# Antibody Fv substitutions against transcription elongation factor GreA

Target, GreA from Sphingobacteriales: MKIAQLILSKNDFELLQNHLNLSTKLSEFNKKKLSMELKTARVLKSEDMPGDVVSENSYVEIEDTESGQKYNFILVSPNKADYKTNKLSVLAPIGVALLGYRPGIVVDWEMPTGLRTFRIVSVKRTTELESEQ

Starting Fv: VH: QVQLVQSGAEVKKPGSSVKVSCKASGGNFRKYNIHWVRQAPGQGLEWMGIILVRYDDAYYNQRFKGRVTITADESTSTAYMELSSLRSEDTAVYYCARGFPDIPNEFVMAVWGQGTLVTVSS VL: DIVMTQTPLSLSVTPGQPASISCRSSQSLVKSDGTNLLHWYLQKPGQSPQLLIYEASNRFSGVPDRFSGSGSGTDFTLKISRVEAEDVGVYYCMQSLQSPDTFGQGTKLEIK

The predicted pose of the binder on its target:
């Protein structure tokens, strides 16, 4: 198991910490992985977050390394989740797996269907997407 | 050809739970968005929720929040809907449905299961 | 929740004659790309619902061309140019723009 140093906003760190402490759904693999990641995470103010790190309000493209299937979505706070507009909660399984990582990193996460491995292909902040239009 | 085959009818006591299965054949189950819809006797259709299988992520009609759990098992290509704390007004036919094959579509229910009658009686 | 209102709730039609069913939403169903997220289903007696028309006007595969959908925004219409005996059942409109998805009350079509 490879453990990367996460880079997290204060808000994302607090959400993940609360999720670790309160969730009854996390597998033992995921609890162990997340616990270790949070212990070594670098926590920054939101304005200091690099644009290429997965965070709340990131547009993210990933690839499932086994199937080659690509997915994209926008990560949002839990109360703003709306699958109709491709906005997934940072606390959804895929959000919890990816927060704090950069493009090029391969991430393991245990799903109810088994261990899944994803490669982060690209990350953009949604405010940057709006500015470019 | 994609088909959705549901588990058989059930009779339940008030206060208990029911778990209805929906097995998909054909297509790529990981790409499916599986909806659940119910229909009480002589009534119209009521949307209960959806699971995005590719993200293992479920969303619910708020009127069922706290009583409905929707899950999927990719290894068996089966979705499940569990309704807890059953009441007599939960007596209905429960349908699963999915969008267009081979293209994720969370907006349209193109393929429907045959329905599962759940009867809740004292 | 977006409320969907169908009229009429019941319709009795002589075979070969046209039929028209109206669906009105409590708010616009236009997505940002201009698509109307309004769909029509038929539930024949004893059967599961089946998709007829998606996105206001597109016929689903295998649906006869005597079925057509029209409308935009909040007002939509399903038309059957010549009703046949196999068209009996309950017709539902459904919106999928905003969660939860919501259905109209249904329009029962009968042959007289």
């Amino acid at each position: 198991m490879k453990i990367a140093q996460l880079i997290l906003s204060k808000n994302d760190f607090e959400l993940l910490q609360n999720h670790l402490n309160l969730s009854t759904k996390l597998s033992e693999f995921n609890k162990k992985k997340l616990s270790m990641e949070l212990k070594t995470a670098r926590v920054l103010k939101s304005e200091d977050m690099p644009g290429d790190v997965v965070s709340e309000n990131s547009y993210v493209e990933i690839e499932d390394t086994e199937s080659g299937q690509k997915y994209n979505f926008i990560l949002v706070s839990p109360n703003k989740a709306d699958y109709k507009t491709n906005k997934l909660s940072v606390l959804a399984p895929i959000g919890v797996a990816l927060l704090g990582y950069r493009p090029g990193i391969v991430v393991d996460w245990e799903m109810p269907t088994g261990l899944r491995t994803f490669r982060i292909v690209s990350v953009k902040r949604t405010t940057e997407l709006e500015s470019e239009q | 050809q994609v088909q959705l085959v549901q588990s058989g009818a059930e009779v339940k006591k008030p206060g208990s739970s029911v778990k209805v299965s929906c097995k998909a054949s054909g297509g790529n189950f990981r790409k499916y968005n599986i909806h659940w819809v119910r229909q009480a006797p002589g009534q119209g259709l009521e949307w209960m929720g959806i699971i995005l299988v590719r993200y293992d992520d479920a969303y619910y009609n708020q009127r069922f929040k706290g009583r409905v759990t929707i899950t999927a098992d990719e290894s068996t290509s089966t979705a499940y809907m569990e309704l807890s704390s059953l009441r007599s007004e939960d007596t209905a036919v429960y349908y699963c449905a999915r969008g267009f094959p081979d293209i994720p579509n969370e907006f349209v229910m193109a393929v429907w299961g045959q329905g599962t009658l759940v009867t809740v009686s004292s | 929740d977006i409320v969907m209102t169908q009229t009429p709730l019941s319709l009795s039609v002589t075979p070969g004659q046209p039929a028209s069913i109206s669906c009105r939403s409590s708010q616009s169903l236009v997505k940002s790309d201009g698509t109307n997220l309004l769909h029509w289903y038929l539930q024949k007696p004893g059967q599961s619902p089946q998709l007829l028309i998606y996105e206001a006007s597109n016929r689903f595969s295998g649906v006869p061309d005597r079925f057509s959908g029209s409308g935009s925004g909040t007002d939509f219409t399903l038309k059957i140019s010549r009703v046949e005996a196999e068209d009996v059942g309950v017709y539902y409109c459904m919106q999928s723009l905003q969660s939860p998805d919501t259905f109209g009350q249904g329009t029962k079509l009968e042959i007289k």

The site lies mostly on strands and loops of GreA. In the starting model, heavy-chain CDR-H2 rests against target Y71, F73, L88 and Y83, CDR-H1 reaches target D64, and CDR-H3 and light-chain CDR-L3 meet at target K84. Numbering is sequential along each chain.

All structures and binding effects here are computed, and none has been measured. Each mutant is built on and compared with the template, the best design so far.

## Mutant 1

The substitutions are heavy-chain R to Y at position 30 and E to M at 106, with light-chain D to Y at 101. In the template, R30 forms a salt bridge with target D64, D101 forms one with target K84, and E106 grazes target Y83 and K84.

The mutant scores far below the template and has no reliable pose. Removing both charge pairs is a plausible cause.

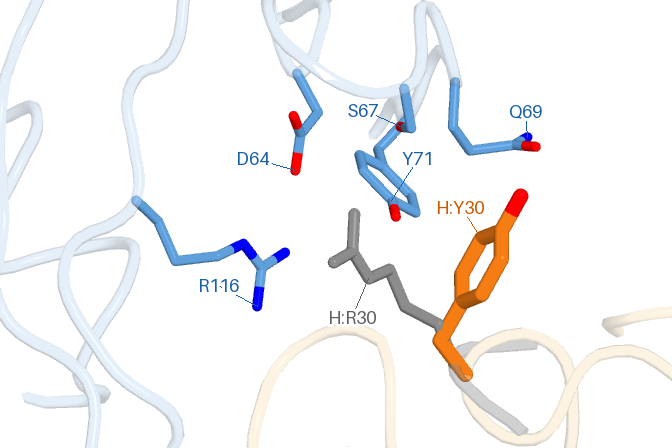
Heavy-chain R to Y at position 30, overlaid on the template pose near target D64 and R116, with the old side chain gray, the new one orange and target residues blue. Only one of the repeated predictions is pictured each time, with dashes for its possible hydrogen bonds; some don't hold up in repeat predictions, and the text doesn't count them.

## Mutant 2

The heavy chain takes L to K at position 52, D to G at 57 and Y to Q at 59. L52 and Y59 lie against target Y83, while D57 brushes target L88, A92 and P93.

The set is predicted to impair binding severely, and the model cannot place the Fv with confidence. Target Y83 probably prefers nonpolar or aromatic neighbours.

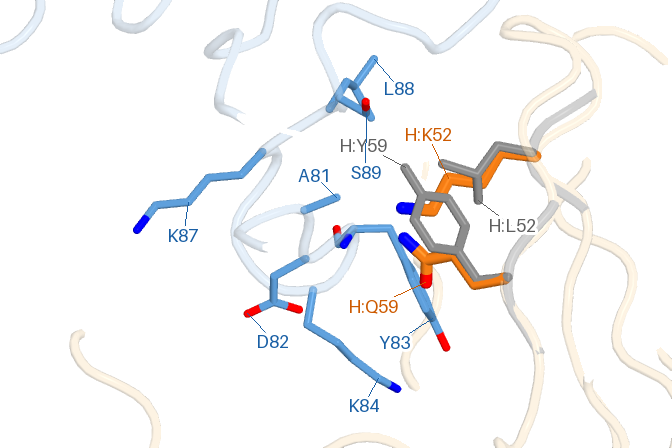
Heavy-chain Y to Q at position 59 and L to K at 52, overlaid on the template pose near target Y83 and L88.

## Mutant 3

Heavy-chain Y to E at positions 55 and 59 accompanies light-chain S to W at 96. Y55 contacts target Y71, F73 and L88, Y59 contacts target Y83, and the S96 backbone hydrogen-bonds to target K84.

This combination scores far below the template, without a dependable pose. Carboxylates likely suit these hydrophobic surfaces poorly, though the bulky tryptophan may contribute.

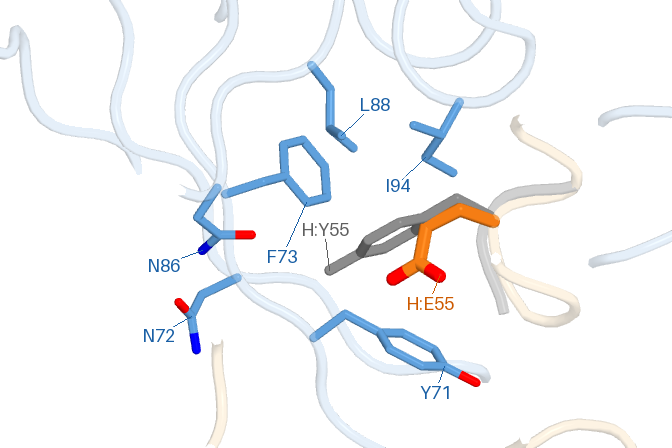
Heavy-chain Y to E at position 55, overlaid on the template pose beside target Y71, F73 and L88.

## Mutant 4

This mutant carries heavy-chain D to E at positions 57 and 102 and light-chain S to T at 96. D57 skims target L88, A92 and P93, D102 has no stable contact, and S96 bonds to target K84 through its backbone.

It scores about level with the template and is not kept. E57 settles against target A92 and T96 retains the backbone bond, while heavy-chain Y55 loses a hydrogen bond to the target N72 backbone.

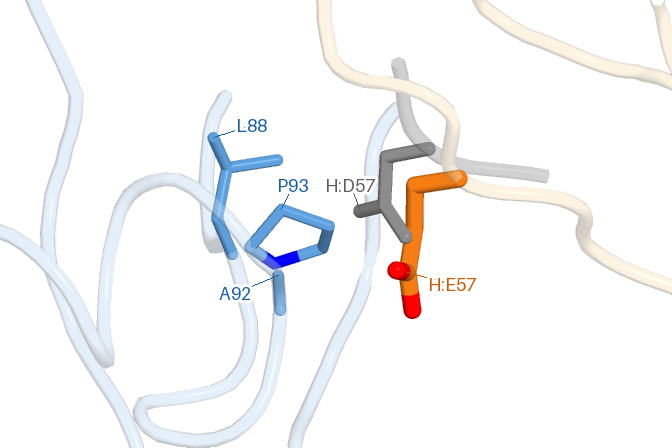
Heavy-chain D to E at position 57, with target L88, A92 and P93.

## Mutant 5

The only substitution is heavy-chain R to V at position 54, where arginine leans on target Y71.

It is predicted to improve binding, and the mutant becomes the template. Valine keeps that contact, although heavy-chain Y55 loses its bond to target N72. No new contact explains the gain, but removing a positive charge near target R116 may help.

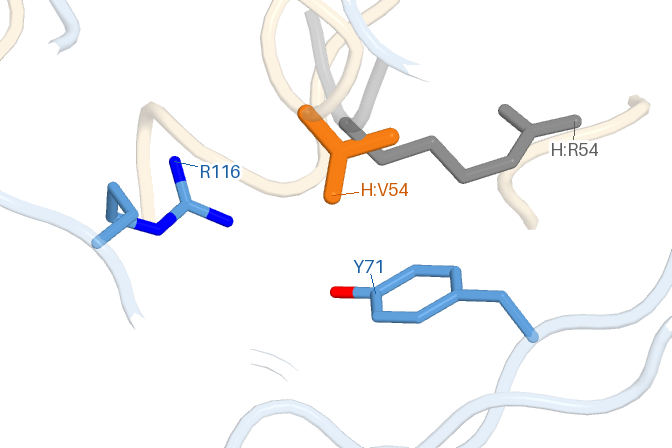
Heavy-chain R to V at position 54, with target Y71 and R116.

## Mutant 6

Heavy-chain D to L at position 56 joins light-chain S to Y at 96 and Q to E at 98. D56 lightly touches target P93, M111 and P112. S96 bonds to target K84, which Q98 only grazes.

The mutant scores below the template. L56 now rests on target M111, and Y96 adds packing against target K84 while keeping the backbone bond, so the contacts do not explain the decline.

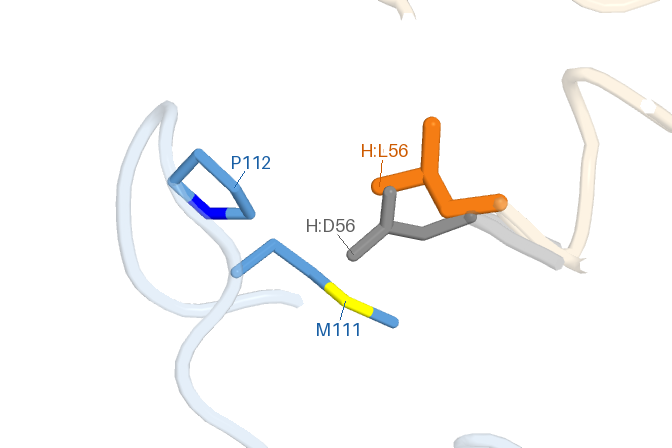
Heavy-chain D to L at position 56, with target M111 and P112.

## Mutant 7

Heavy-chain D to E at position 102 now appears alone. The aspartate makes no lasting contact with GreA.

Predicted binding is essentially unchanged, and the template stays. Glutamate has the same charge and likewise finds no partner.

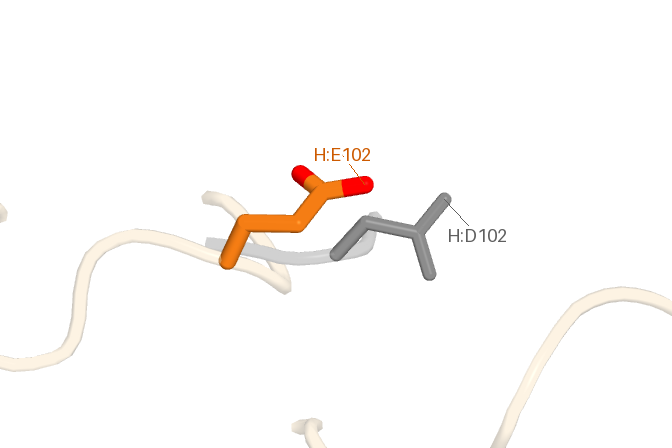
Heavy-chain D to E at position 102, with no target residue close enough to draw.

## Mutant 8

Light-chain S to D at position 96 alters a residue whose backbone hydrogen-bonds to target K84.

The mutant scores on a par with the template and is set aside. The bond persists, presumably because it needs no particular side chain, and the aspartate adds no salt bridge.

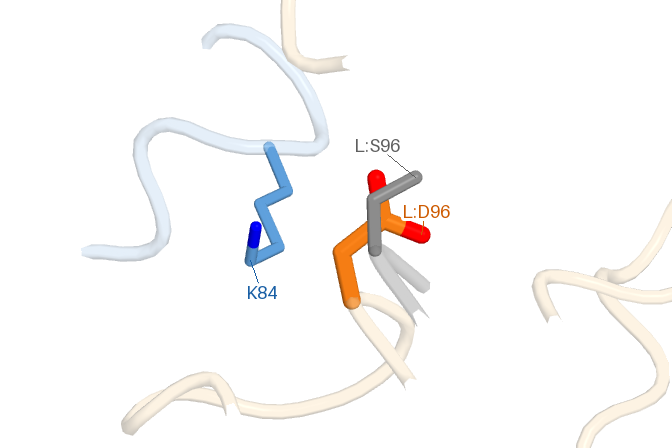
Light-chain S to D at position 96, with target K84.

## Mutant 9

The substitutions are heavy-chain K to T at position 31 and I to F at 50, plus light-chain S to T at 99. K31 brushes target Q69, while I50 and S99 flank target Y83.

Together they are predicted to impair binding greatly, and no trustworthy pose emerges. Enlarging two neighbours of target Y83 may crowd its ring.

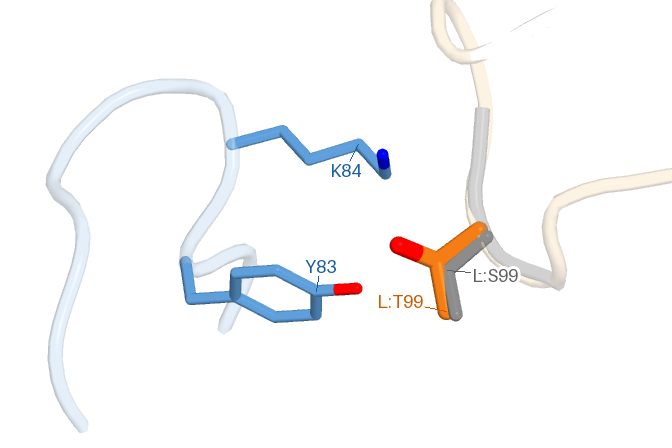
Light-chain S to T at position 99, overlaid on the template pose near target Y83 and K84.

## Mutant 10

Heavy-chain V to Y at position 54 and D to E at 102 come with light-chain V to L at 30. Only V54 has a steady contact, with target Y71.

The mutant scores above the template, and all three substitutions carry forward. Y54 lies against target D64, Y71, R116 and F118, hydrogen-bonding to D64 and, through its backbone, to R116. A polar-tipped ring suits this mixed aromatic and charged patch and probably drives the gain, since neither of the other new residues engages GreA.

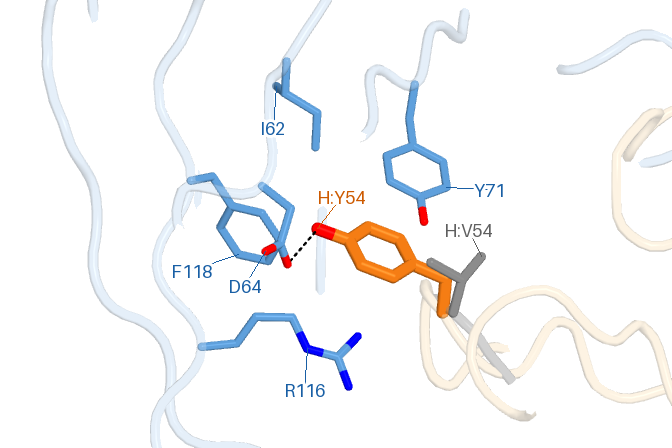
Heavy-chain V to Y at position 54, with target D64, Y71, R116 and F118.

## Mutant 11

Heavy-chain N to A at position 105 is combined with light-chain S to Y at 96 and L to Y at 97. N105 has no regular partner, S96 bonds to target K84, and L97 just reaches that lysine.

The set is predicted to impair binding. Contacts at the substituted positions are unchanged, but light-chain S99 loses its packing against target Y83, suggesting that the added rings disturb CDR-L3.

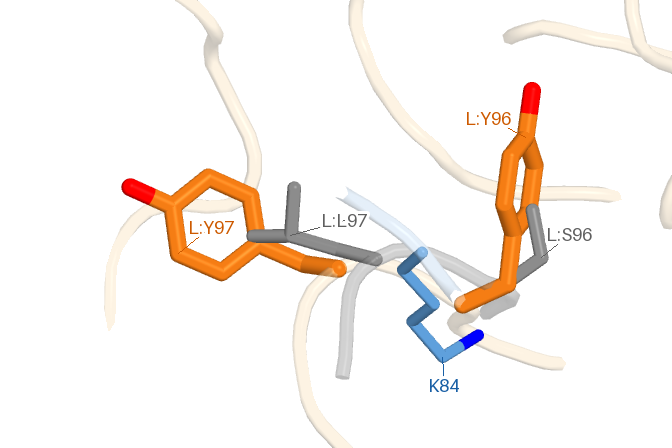
Light-chain S to Y at position 96 and L to Y at 97, with target K84.

## Mutant 12

Heavy-chain Y to G at position 59 replaces a side chain that rests on target Y83.

The mutant scores far below the template. Glycine makes no stable contact, and new packing between heavy-chain K31 and target Q69 does not compensate. This single substitution points to the ring as a major support for target Y83, although glycine may also loosen the backbone.

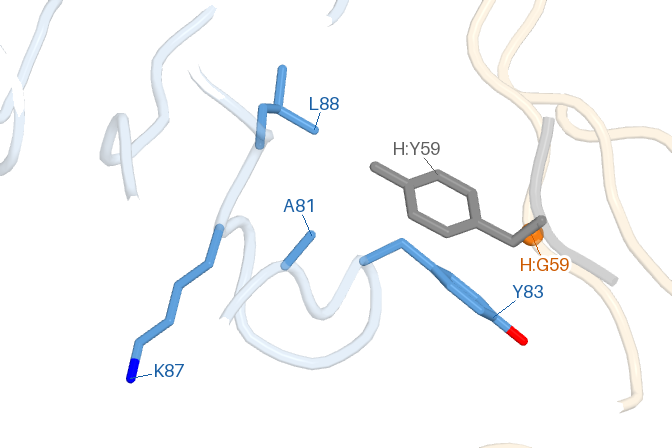
Heavy-chain Y to G at position 59, with target A81, Y83, K87 and L88.

## Mutant 13

The heavy chain takes R to W at position 30, K to Q at 31 and Y to N at 54. R30 forms salt bridges with target D64 and E66, K31 hydrogen-bonds to target Q69, and Y54 spans target D64, Y71, R116 and F118.

These changes are predicted to impair binding sharply. W30 and Q31 find no steady partners, N54 keeps only target Y71, and heavy-chain W47 leaves target Y83. Heavy-chain Y55 regains its bond to target N72, but losing the salt bridges and ring contacts likely outweighs it.

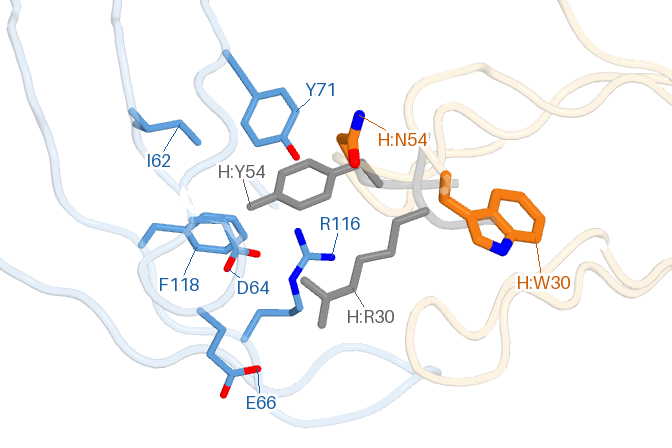
Heavy-chain Y to N at position 54 and R to W at 30, with target D64, E66, Y71 and R116.

## Mutant 14

The heavy-chain substitutions are K to N at position 31, F to G at 100 and M to L at 109. K31 hydrogen-bonds to target Q69, while the other two lack persistent contacts.

This mutant scores above the template and replaces it. N31 hydrogen-bonds to target Y71, and light-chain S99 gains a hydrogen bond to target Y83. G100 and L109 make no steady contact but could reshape CDR-H3, so the credit cannot be assigned.

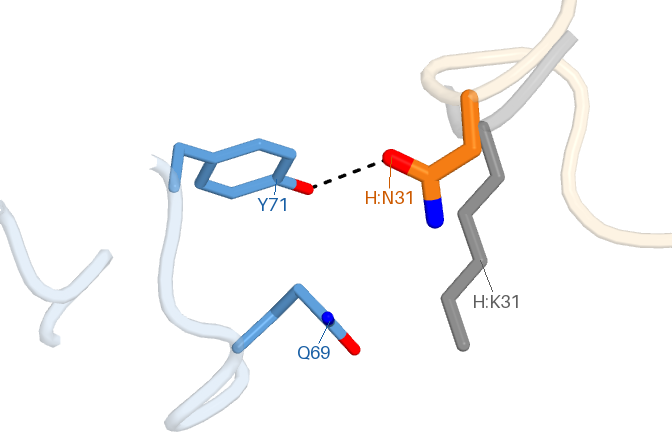
Heavy-chain K to N at position 31, with target Q69 and Y71.

## Mutant 15

Here the heavy chain carries R to Y at position 30, I to F at 50 and Y to F at 55. R30 pairs with target D64 and E66, I50 touches target Y83, and Y55 covers target Y71, F73, L88 and I94.

The result scores far below the template. Y30 has no stable partner, F50 still meets target Y83, and F55 loses target L88. The hydrogen bonds from heavy-chain N31 and light-chain S99 also disappear. The missing salt bridges are a likely contributor, though not an isolated one.

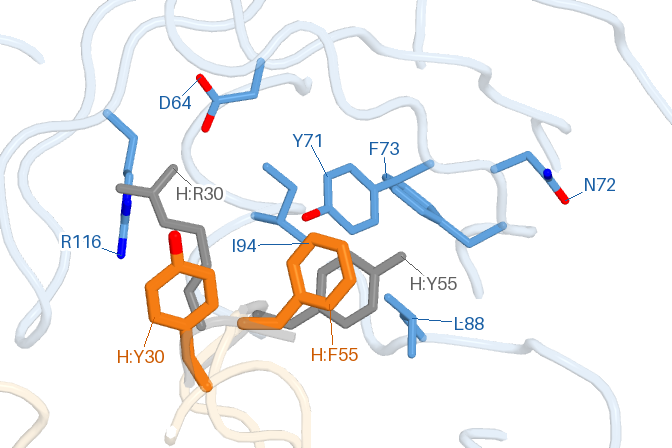
Heavy-chain Y to F at position 55 and R to Y at 30, with target D64, Y71, F73 and L88.

## Mutant 16

Heavy-chain Y to R at position 54 restores the starting residue. The tyrosine hydrogen-bonds to target D64 and also contacts target Y71, R116 and F118.

The reversal is predicted to impair binding. Arginine packs only against target Y71 and makes a backbone hydrogen bond to target R116. New contacts from heavy-chain R30 to target R116 and heavy-chain E74 to target T113 apparently cannot replace the tyrosine's broader fit.

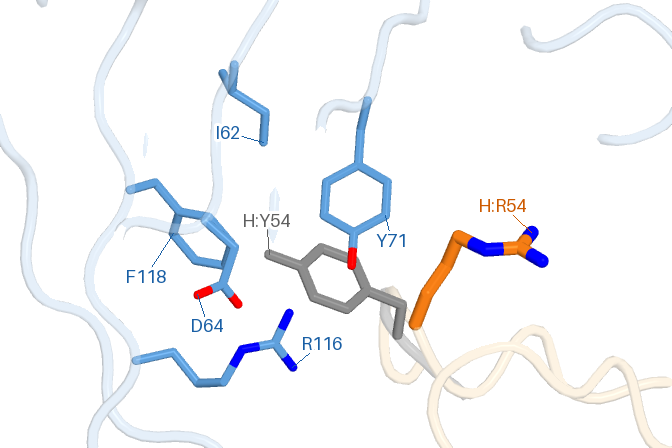
Heavy-chain Y to R at position 54, with target D64, Y71, R116 and F118.

## Final design and what GreA favors

The best design overall is mutant 14: VH: QVQLVQSGAEVKKPGSSVKVSCKASGGNFRNYNIHWVRQAPGQGLEWMGIILVYYDDAYYNQRFKGRVTITADESTSTAYMELSSLRSEDTAVYYCARGGPEIPNEFVLAVWGQGTLVTVSS VL: DIVMTQTPLSLSVTPGQPASISCRSSQSLLKSDGTNLLHWYLQKPGQSPQLLIYEASNRFSGVPDRFSGSGSGTDFTLKISRVEAEDVGVYYCMQSLQSPDTFGQGTKLEIK

It scores far above the starting Fv, with a moderately confident predicted interface. Its new residues are heavy-chain N31, Y54, G100, E102 and L109, and light-chain L30.

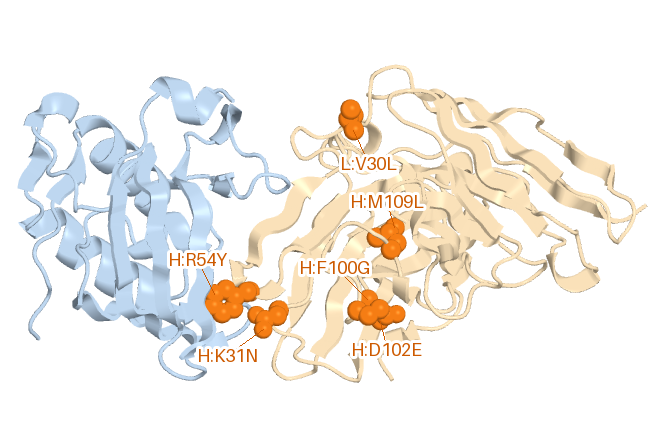
The final complex, with GreA pale blue, the Fv pale orange and side chains that differ from the start as orange spheres.

Around target Y83, the predictions favor an aromatic ring at heavy-chain 59, supported by nonpolar heavy-chain W47, I50, L52 and F107 and the small hydroxyl side chain of light-chain S99. Target K84 is served by acidic light-chain D101 and the backbone of light-chain 96, where S, T and D are tolerated.

Around target Y71, they favor tyrosine at heavy-chain 54 over arginine and probably over valine, with another tyrosine at 55 covering the adjacent hydrophobic surface. Heavy-chain N31 supplies a hydrogen bond, and heavy-chain R30 supplies positive charge for target D64 and E66.

The clearest change to avoid is removing the heavy-chain Y59 side chain. Combined substitutions also argue, less directly, against replacing the salt-bridging residues with aromatics, putting charges at heavy-chain 52, 55 or 59, and adding large rings at heavy-chain 50 or light-chain 96.